Designing a minibinder against the sigma factor CnrH

The target is RNA polymerase sigma factor CnrH from Agathobacter, or possibly one domain of it. Its binding site is mostly helical and combines aromatic and aliphatic side chains with charged ones.

Target sequence: MYTQEQILDMYFDRNQQAVSATSQMYGAKLTRFADTMVAHEDALECVNDTYIAAWNKIPPERPMRFLSWLYRVCRNIVCDRIDWNNASKRNFNMNCMLDELEECLADSNAKYEGELSDIGRCLSDFLNGLETEKRVLFVRRYWYGMTIDELADMSGRSKSSVKTTLFRIRAELKKYLDEEGVYL

Starting binder, 94 residues: MNYTKEEVEEIAKEIKELAKKGTKESLLEAIELLELLGEIGEEADDKEIRKLAKKLFKKMKFLFFNAAIAFALRTGDDDAKDEIFRKNIFFFVP

This is the structural model for those sequences.
Amino acid sequence: MYTQEQILDMYFDRNQQAVSATSQMYGAKLTRFADTMVAHEDALECVNDTYIAAWNKIPPERPMRFLSWLYRVCRNIVCDRIDWNNASKRNFNMNCMLDELEECLADSNAKYEGELSDIGRCLSDFLNGLETEKRVLFVRRYWYGMTIDELADMSGRSKSSVKTTLFRIRAELKKYLDEEGVYL
Amino acid sequence: MNYTKEEVEEIAKEIKELAKKGTKESLLEAIELLELLGEIGEEADDKEIRKLAKKLFKKMKFLFFNAAIAFALRTGDDDAKDEIFRKNIFFFVP
């Protein structure tokens, strides 16, 4: 068993065992995440690419929470691998998000549910009605946390074009929420 | 790592209150607590505490996501939105 600080020290020492230690401690978790989004063979490749990225970025980066950092790197790699045309037709990524939302709404333990659930239901309905290109951009931006720069680079679009599209999606969502009587 | 059921439930309650407050600062603080809750779900010694933390993490990340979207609709500050959404952990699967 390794602590994250022991592993990060290995990366800083350029000790190649850092990669195997990362895989030993975090590989199953990263693979399980990637498996929710791509075929298993692609998931294994994305996780391996995550280790390569860690080797190349650490140093000088030293993440405070290494597993969260690995998830973020892996997310970007996986999102580049997704066939969004097929995924959109089957609502591949949206099904995962919607399934999680429906599980939360179905949970009988009301203590921790509640006041924001109307927004969540409306988001689910709104995203199902949103055209594919806009839905993909929204999910990448807000669910997967890609920055404007990352979205522009990934799509080959200008930052201004990405910002304009996201602005329009937000305006549509705000209108939808107003029509549903949900106030921010 | 040793947490009681009551402590895990209190962390979740605090995330909910910070999400409801909905300011930039409260949302950033909620992210820190979500990361802690996720770590408890992965690393707590007690299996039942890990299961509780995973269940609460799933619920709280959706509540946080809804609050973060509401924040994004209220503000034109793209840098604040980048800071919040870049740090998010919605994809963190315990």

Initially, the binder's helix 3 supplies most of the hydrophobic contact, helix 2 offers glutamates to target Lys29 and Arg65, and helix 4 and the tail add aromatic packing. All structures and outcomes here are computed predictions rather than measurements. Each variant is made from the best design so far, called the working design, and compared with it. Replacements are always in the binder.

1. Does Lys59Gln + Arg74Glu strengthen binding to the target? No, predicted binding gets much weaker. In the binder's helix 3, Lys59 hydrogen-bonds to the backbone of target Asn109, while Arg74 only grazes target Leu184. The variant cannot be placed reliably on the target, so its contacts are unknown, and neither replacement can be singled out.

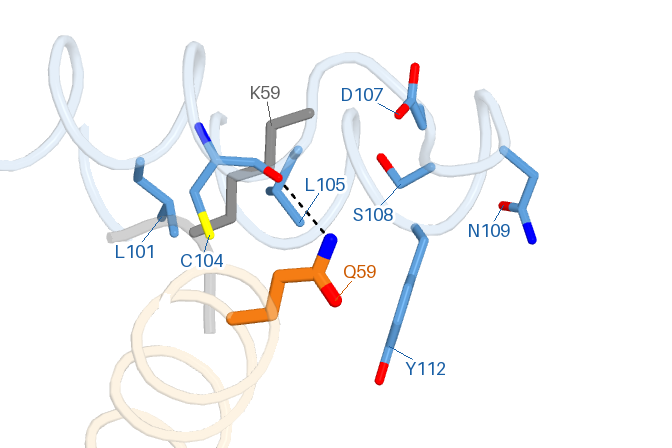
Lys59Gln near target Asn109 and Tyr112, with the old side chain gray, the new one orange and target residues blue. Dashes in these pictures mark polar contacts in a single prediction; the text counts only contacts that most of the models share.

2. Does Glu32Lys + Phe92Tyr improve binding? No, the prediction is roughly neutral. Binder position 32, in helix 2, loses its salt bridge to target Arg65, and the ring at tail position 92 moves from target Tyr71 to Phe33. Either the old contacts matter little or the changes offset each other. The starting design stays.

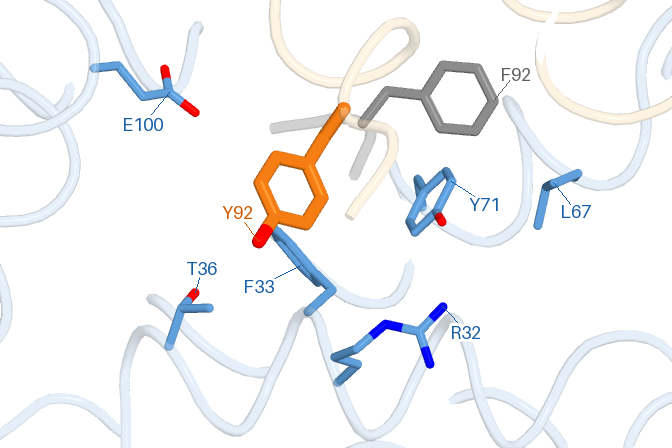
Phe92Tyr with target Phe33, Leu67 and Tyr71.

3. Where does Ala12Val + Phe85Leu belong: stronger binder, weaker binder or no change? It is a far weaker binder in the prediction. Beforehand, Ala12 in helix 1 scarcely reaches target Tyr112, and Phe85 in helix 4 rests against target Tyr142. No dependable arrangement emerges afterward, leaving the cause unresolved.

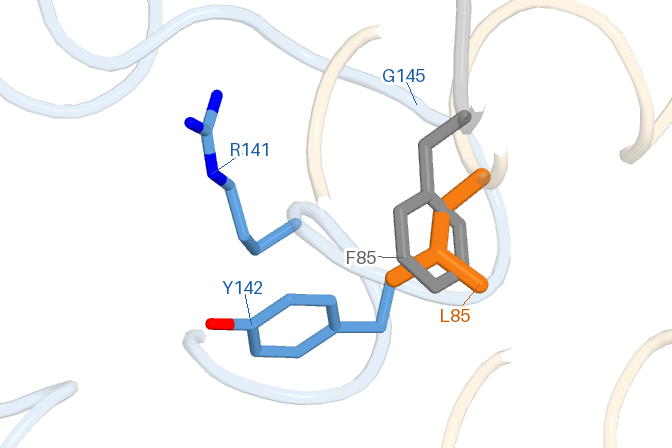
Phe85Leu beside target Arg141, Tyr142 and Gly145.

4. Can you tell whether Phe65Arg improves affinity? Predicted affinity drops. This helix 3 phenylalanine sits among target Met97, Leu123, Tyr142 and Trp143. Arginine instead forms a salt bridge with target Glu100 and a hydrogen bond to the backbone of Trp143, and the binder shifts. Polar links apparently cannot make up for a ring in this hydrophobic pocket.

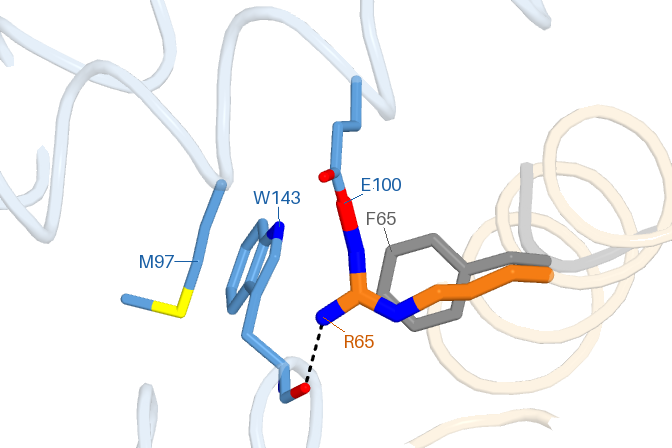
Phe65Arg near target Met97, Glu100 and Trp143, with the old binder laid onto the new pose.

5. Is Lys61Leu a poorer binder than the working design? Yes, it is predicted to be poorer. Lys61 in helix 3 pairs with target Glu100, whereas leucine finds no lasting partner. Neighboring binder Phe62 also trades target Trp143 for Leu105 and Gly120. A positive charge seems useful opposite this acidic spot.

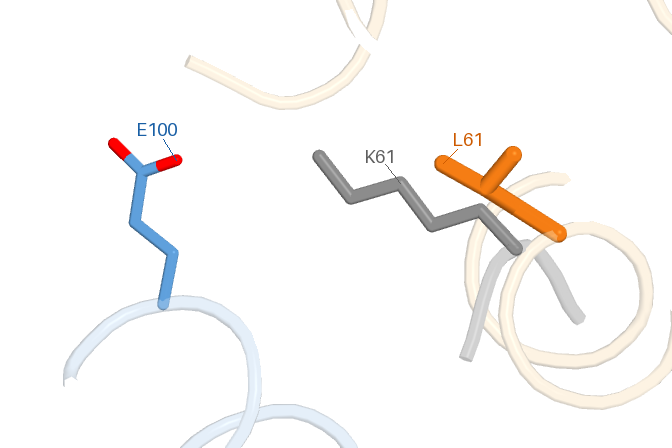
Lys61Leu opposite target Glu100.

6. Does Lys58Arg + Lys81Tyr strengthen binding? Yes, modelled binding strengthens, and this becomes the working design. Arg58 in helix 3 keeps the salt bridge to target Glu103 and adds contact with Cys104. In helix 4, Tyr81 removes a positive charge near target Arg170, lies against target Arg141 and Tyr142, and hydrogen-bonds to the Arg141 backbone. Relieving repulsion plausibly helps, but the binder also shifts and neither replacement is tested alone.

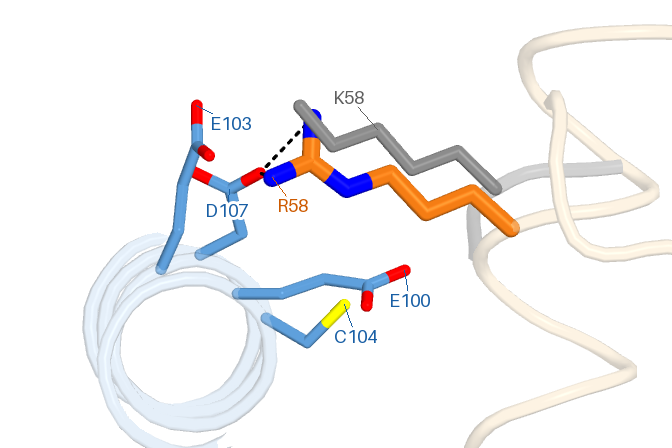
Lys58Arg with target Glu103, Cys104 and Asp107.

7. Does Glu32Pro improve binding? No, it makes predicted binding worse. Binder Glu32 now only brushes target Arg65; proline holds no stable contact, and the binder repositions. Since lysine is tolerated here in variant 2, the likelier problem is proline, which lacks the backbone NH that helix 2 would use for hydrogen bonding.

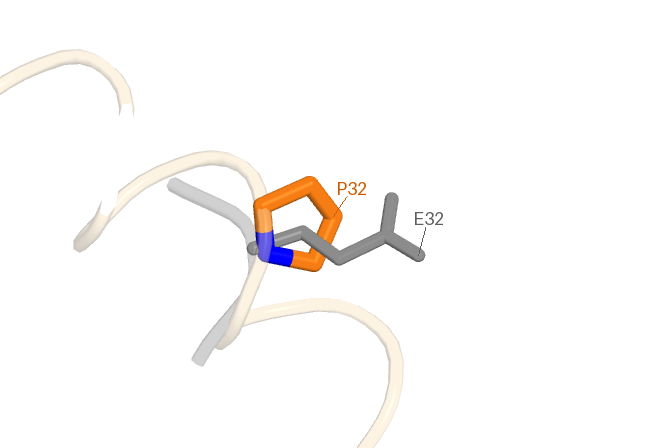
Glu32Pro, with the old binder laid onto the new pose and no target residue near enough to draw.

8. Is Glu39Asp stronger, weaker or unchanged as a binder? Much weaker, by prediction. Glu39 in helix 2 has no persistent partner in the working design, while the shorter aspartate gains a salt bridge to target Arg65 and a hydrogen bond to Ser68. However, binder Lys61, Ile69 and Tyr81 lose their packing against target Trp143, Phe138 and Arg141, respectively. These distant losses may outweigh the local gains.

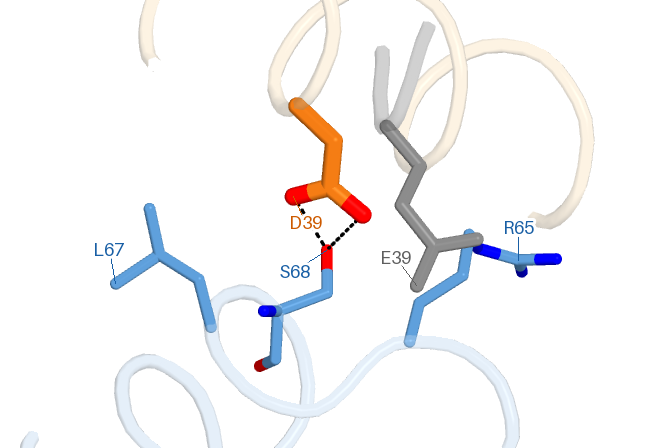
Glu39Asp beside target Arg65, Leu67 and Ser68.

9. Would you say Ala72Pro improves affinity? No, computed affinity drops sharply. Binder Ala72 touches target Tyr142, and with proline there is no trustworthy placement of the binder. Proline probably distorts helix 3, which carries much of the interface.

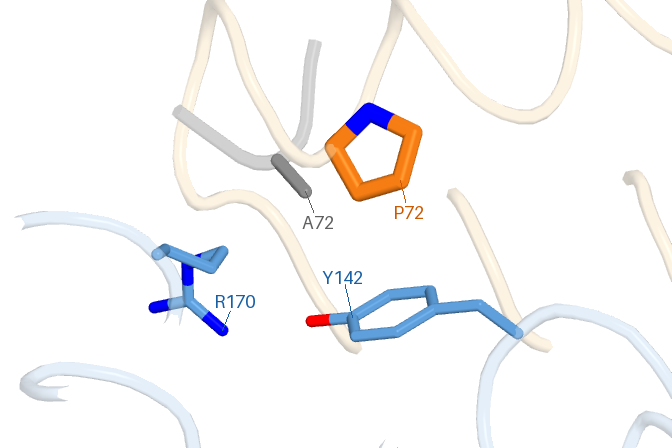
Ala72Pro near target Tyr142 and Arg170.

10. Is Ile69Leu a poorer binder than the working design? No, it is predicted to be better and is carried forward. At this helix 3 position, leucine retains isoleucine's contacts with target Leu123, Phe138 and Tyr142 and also reaches Leu173. The two side chains are the same size, so branching farther from the backbone seems to fit the pocket better.

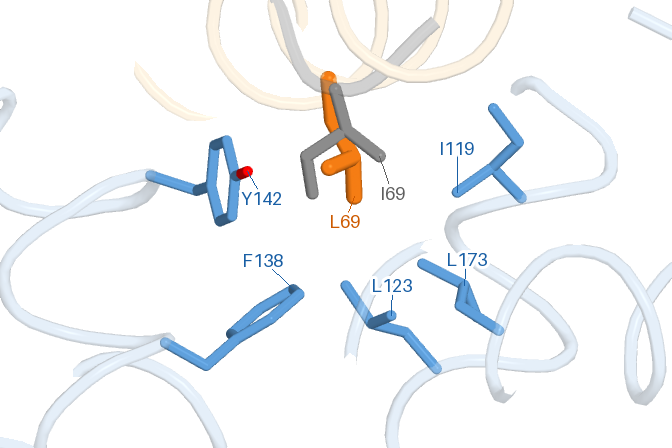
Ile69Leu among target Leu123, Phe138, Tyr142 and Leu173.

11. Does Asn66Leu + Ile89Gly strengthen binding? Yes, predicted binding strengthens, and both join the working design. In helix 3, Asn66 hardly meets target Ile119, whereas leucine settles against it, a suitable hydrophobic match. In the tail, Gly89 gives up isoleucine's packing against target Ser68, Trp69 and Arg72 for a backbone hydrogen bond to Ser68. The backbones of binder Phe85 and Asn88 also gain bonds to target Arg72. Either replacement, or both, could be responsible.

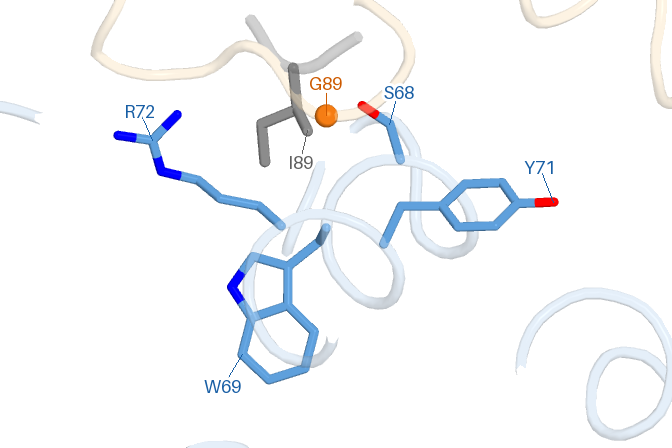
Ile89Gly with target Ser68, Trp69 and Arg72.

12. Does Glu39Tyr + Leu73Glu improve binding? No, modelled binding is worse. Binder Glu39 by now forms a salt bridge with target Arg65, which tyrosine reduces to simple packing. In helix 3, Glu73 gains a salt bridge to target Lys174 but loses leucine's contact with target Leu173. Both losses could contribute, and their effects cannot be separated.

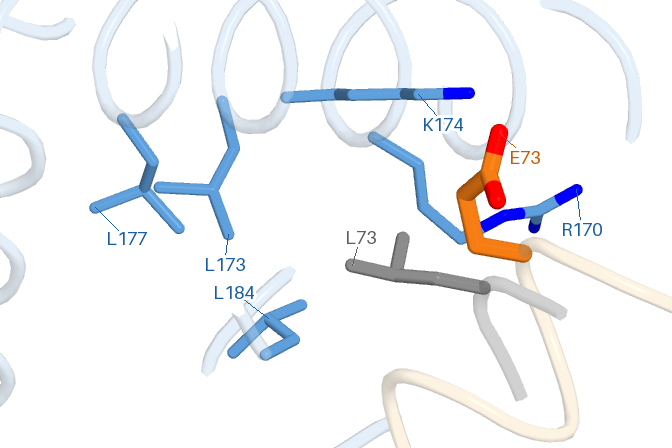
Leu73Glu near target Arg170, Leu173 and Lys174.

13. Which describes Ala72Trp: stronger binder, weaker binder or no change? A far weaker binder is predicted. Tryptophan keeps alanine's contact with target Tyr142 and adds hydrogen bonds to it and to Arg170. Yet binder Leu69 and Ala70 lose target Leu184, and binder Leu73 exchanges target Arg170 for Leu184. The bulky ring appears to disturb how helix 3 sits.

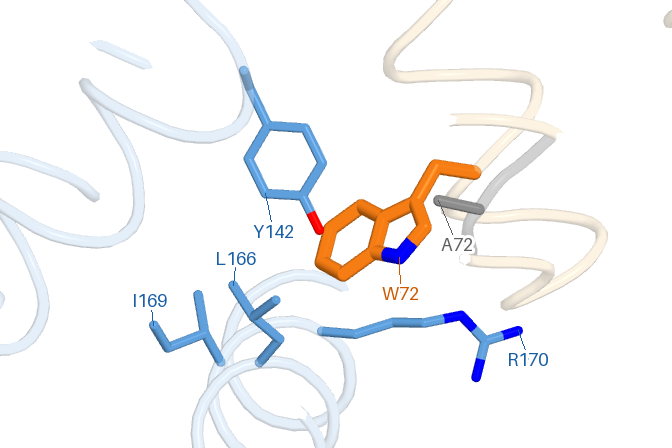
Ala72Trp with target Tyr142, Leu166 and Arg170.

14. Can you tell whether Phe85Leu alone improves affinity? Predicted affinity drops. Both side chains touch target Gly145, and the backbone bond to target Arg72 survives, so local contacts do not explain the result. Hydrogen bonds from binder Glu35, Leu73 and Tyr81 are lost, suggesting that the ring helps position the wider interface.

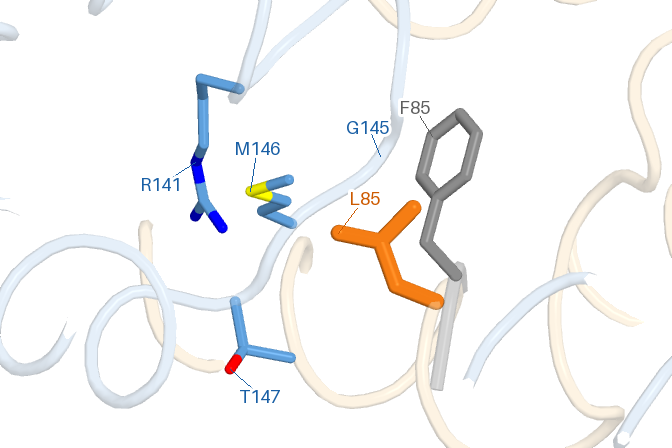
Phe85Leu beside target Arg141, Gly145 and Thr147.

15. Is Leu69Phe a poorer binder than the working design? Yes, much poorer in the prediction. Phenylalanine still meets target Phe138, Tyr142, Leu173 and Leu184 but misses Leu123, and binder Asn88 loses its bond to target Arg72. These modest changes hardly explain so large a drop, though a rigid ring may fit badly where leucine fits well.

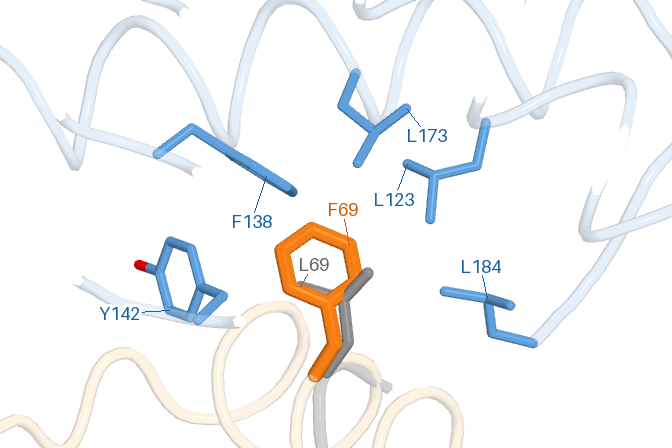
Leu69Phe among target Leu123, Phe138, Tyr142, Leu173 and Leu184.

16. Does Gly89Thr strengthen binding? No, computed binding gets weaker. Threonine touches target Ser68 without glycine's backbone hydrogen bond, and binder Phe90 comes away from target Leu67, Ser68 and Tyr71. Like the original isoleucine, threonine branches next to the backbone and may hinder a tail shape that glycine allows.

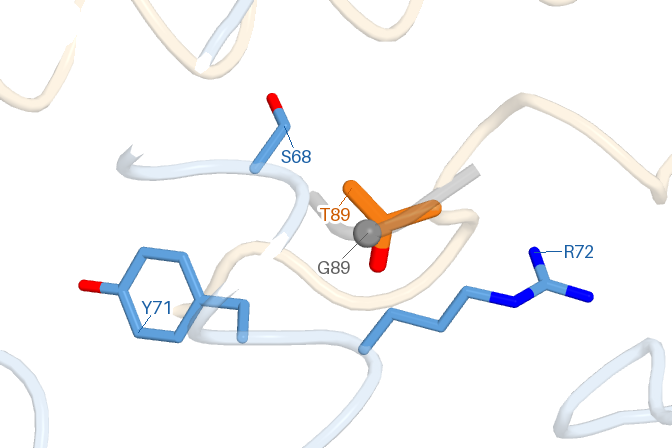
Gly89Thr near target Ser68, Tyr71 and Arg72.

The best design is variant 11, which carries Lys58Arg + Asn66Leu + Ile69Leu + Lys81Tyr + Ile89Gly. Its interface is modelled with confidence, and it is predicted to bind far better than the starting design.

Final sequence: MNYTKEEVEEIAKEIKELAKKGTKESLLEAIELLELLGEIGEEADDKEIRKLAKKLFRKMKFLFFLAALAFALRTGDDDAYDEIFRKNGFFFVP

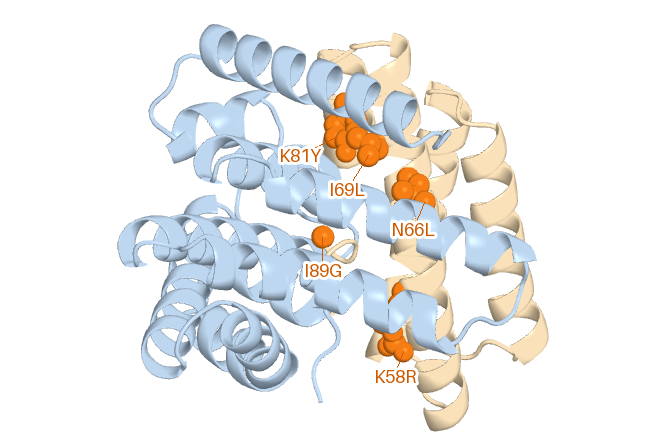
The whole final complex, with the target pale blue, the binder pale orange and side chains that differ from the start as orange spheres.

The predictions favor a binder with a closely fitted hydrophobic face on helix 3. Binder Phe62 and Phe65 lie against target Trp143, while position 69 prefers leucine to isoleucine or phenylalanine in the pocket of target Leu123, Phe138, Tyr142 and Leu173. The binder also does best, among the residues tried, with a small alanine at 72, a positive lysine at 61 opposite target Glu100, an aromatic phenylalanine at 85 and a flexible glycine at 89. Binder Arg58, Leu66, Leu73 and Tyr81 suit their surroundings, though the evidence for them comes only from paired replacements.

The predictions disfavor proline within the binder's helices, arginine in the pocket at 65, large rings at 69 or 72, and shortening Glu39. Against this target, a new salt bridge or hydrogen bond seems a poor trade when it unsettles the hydrophobic packing of helix 3.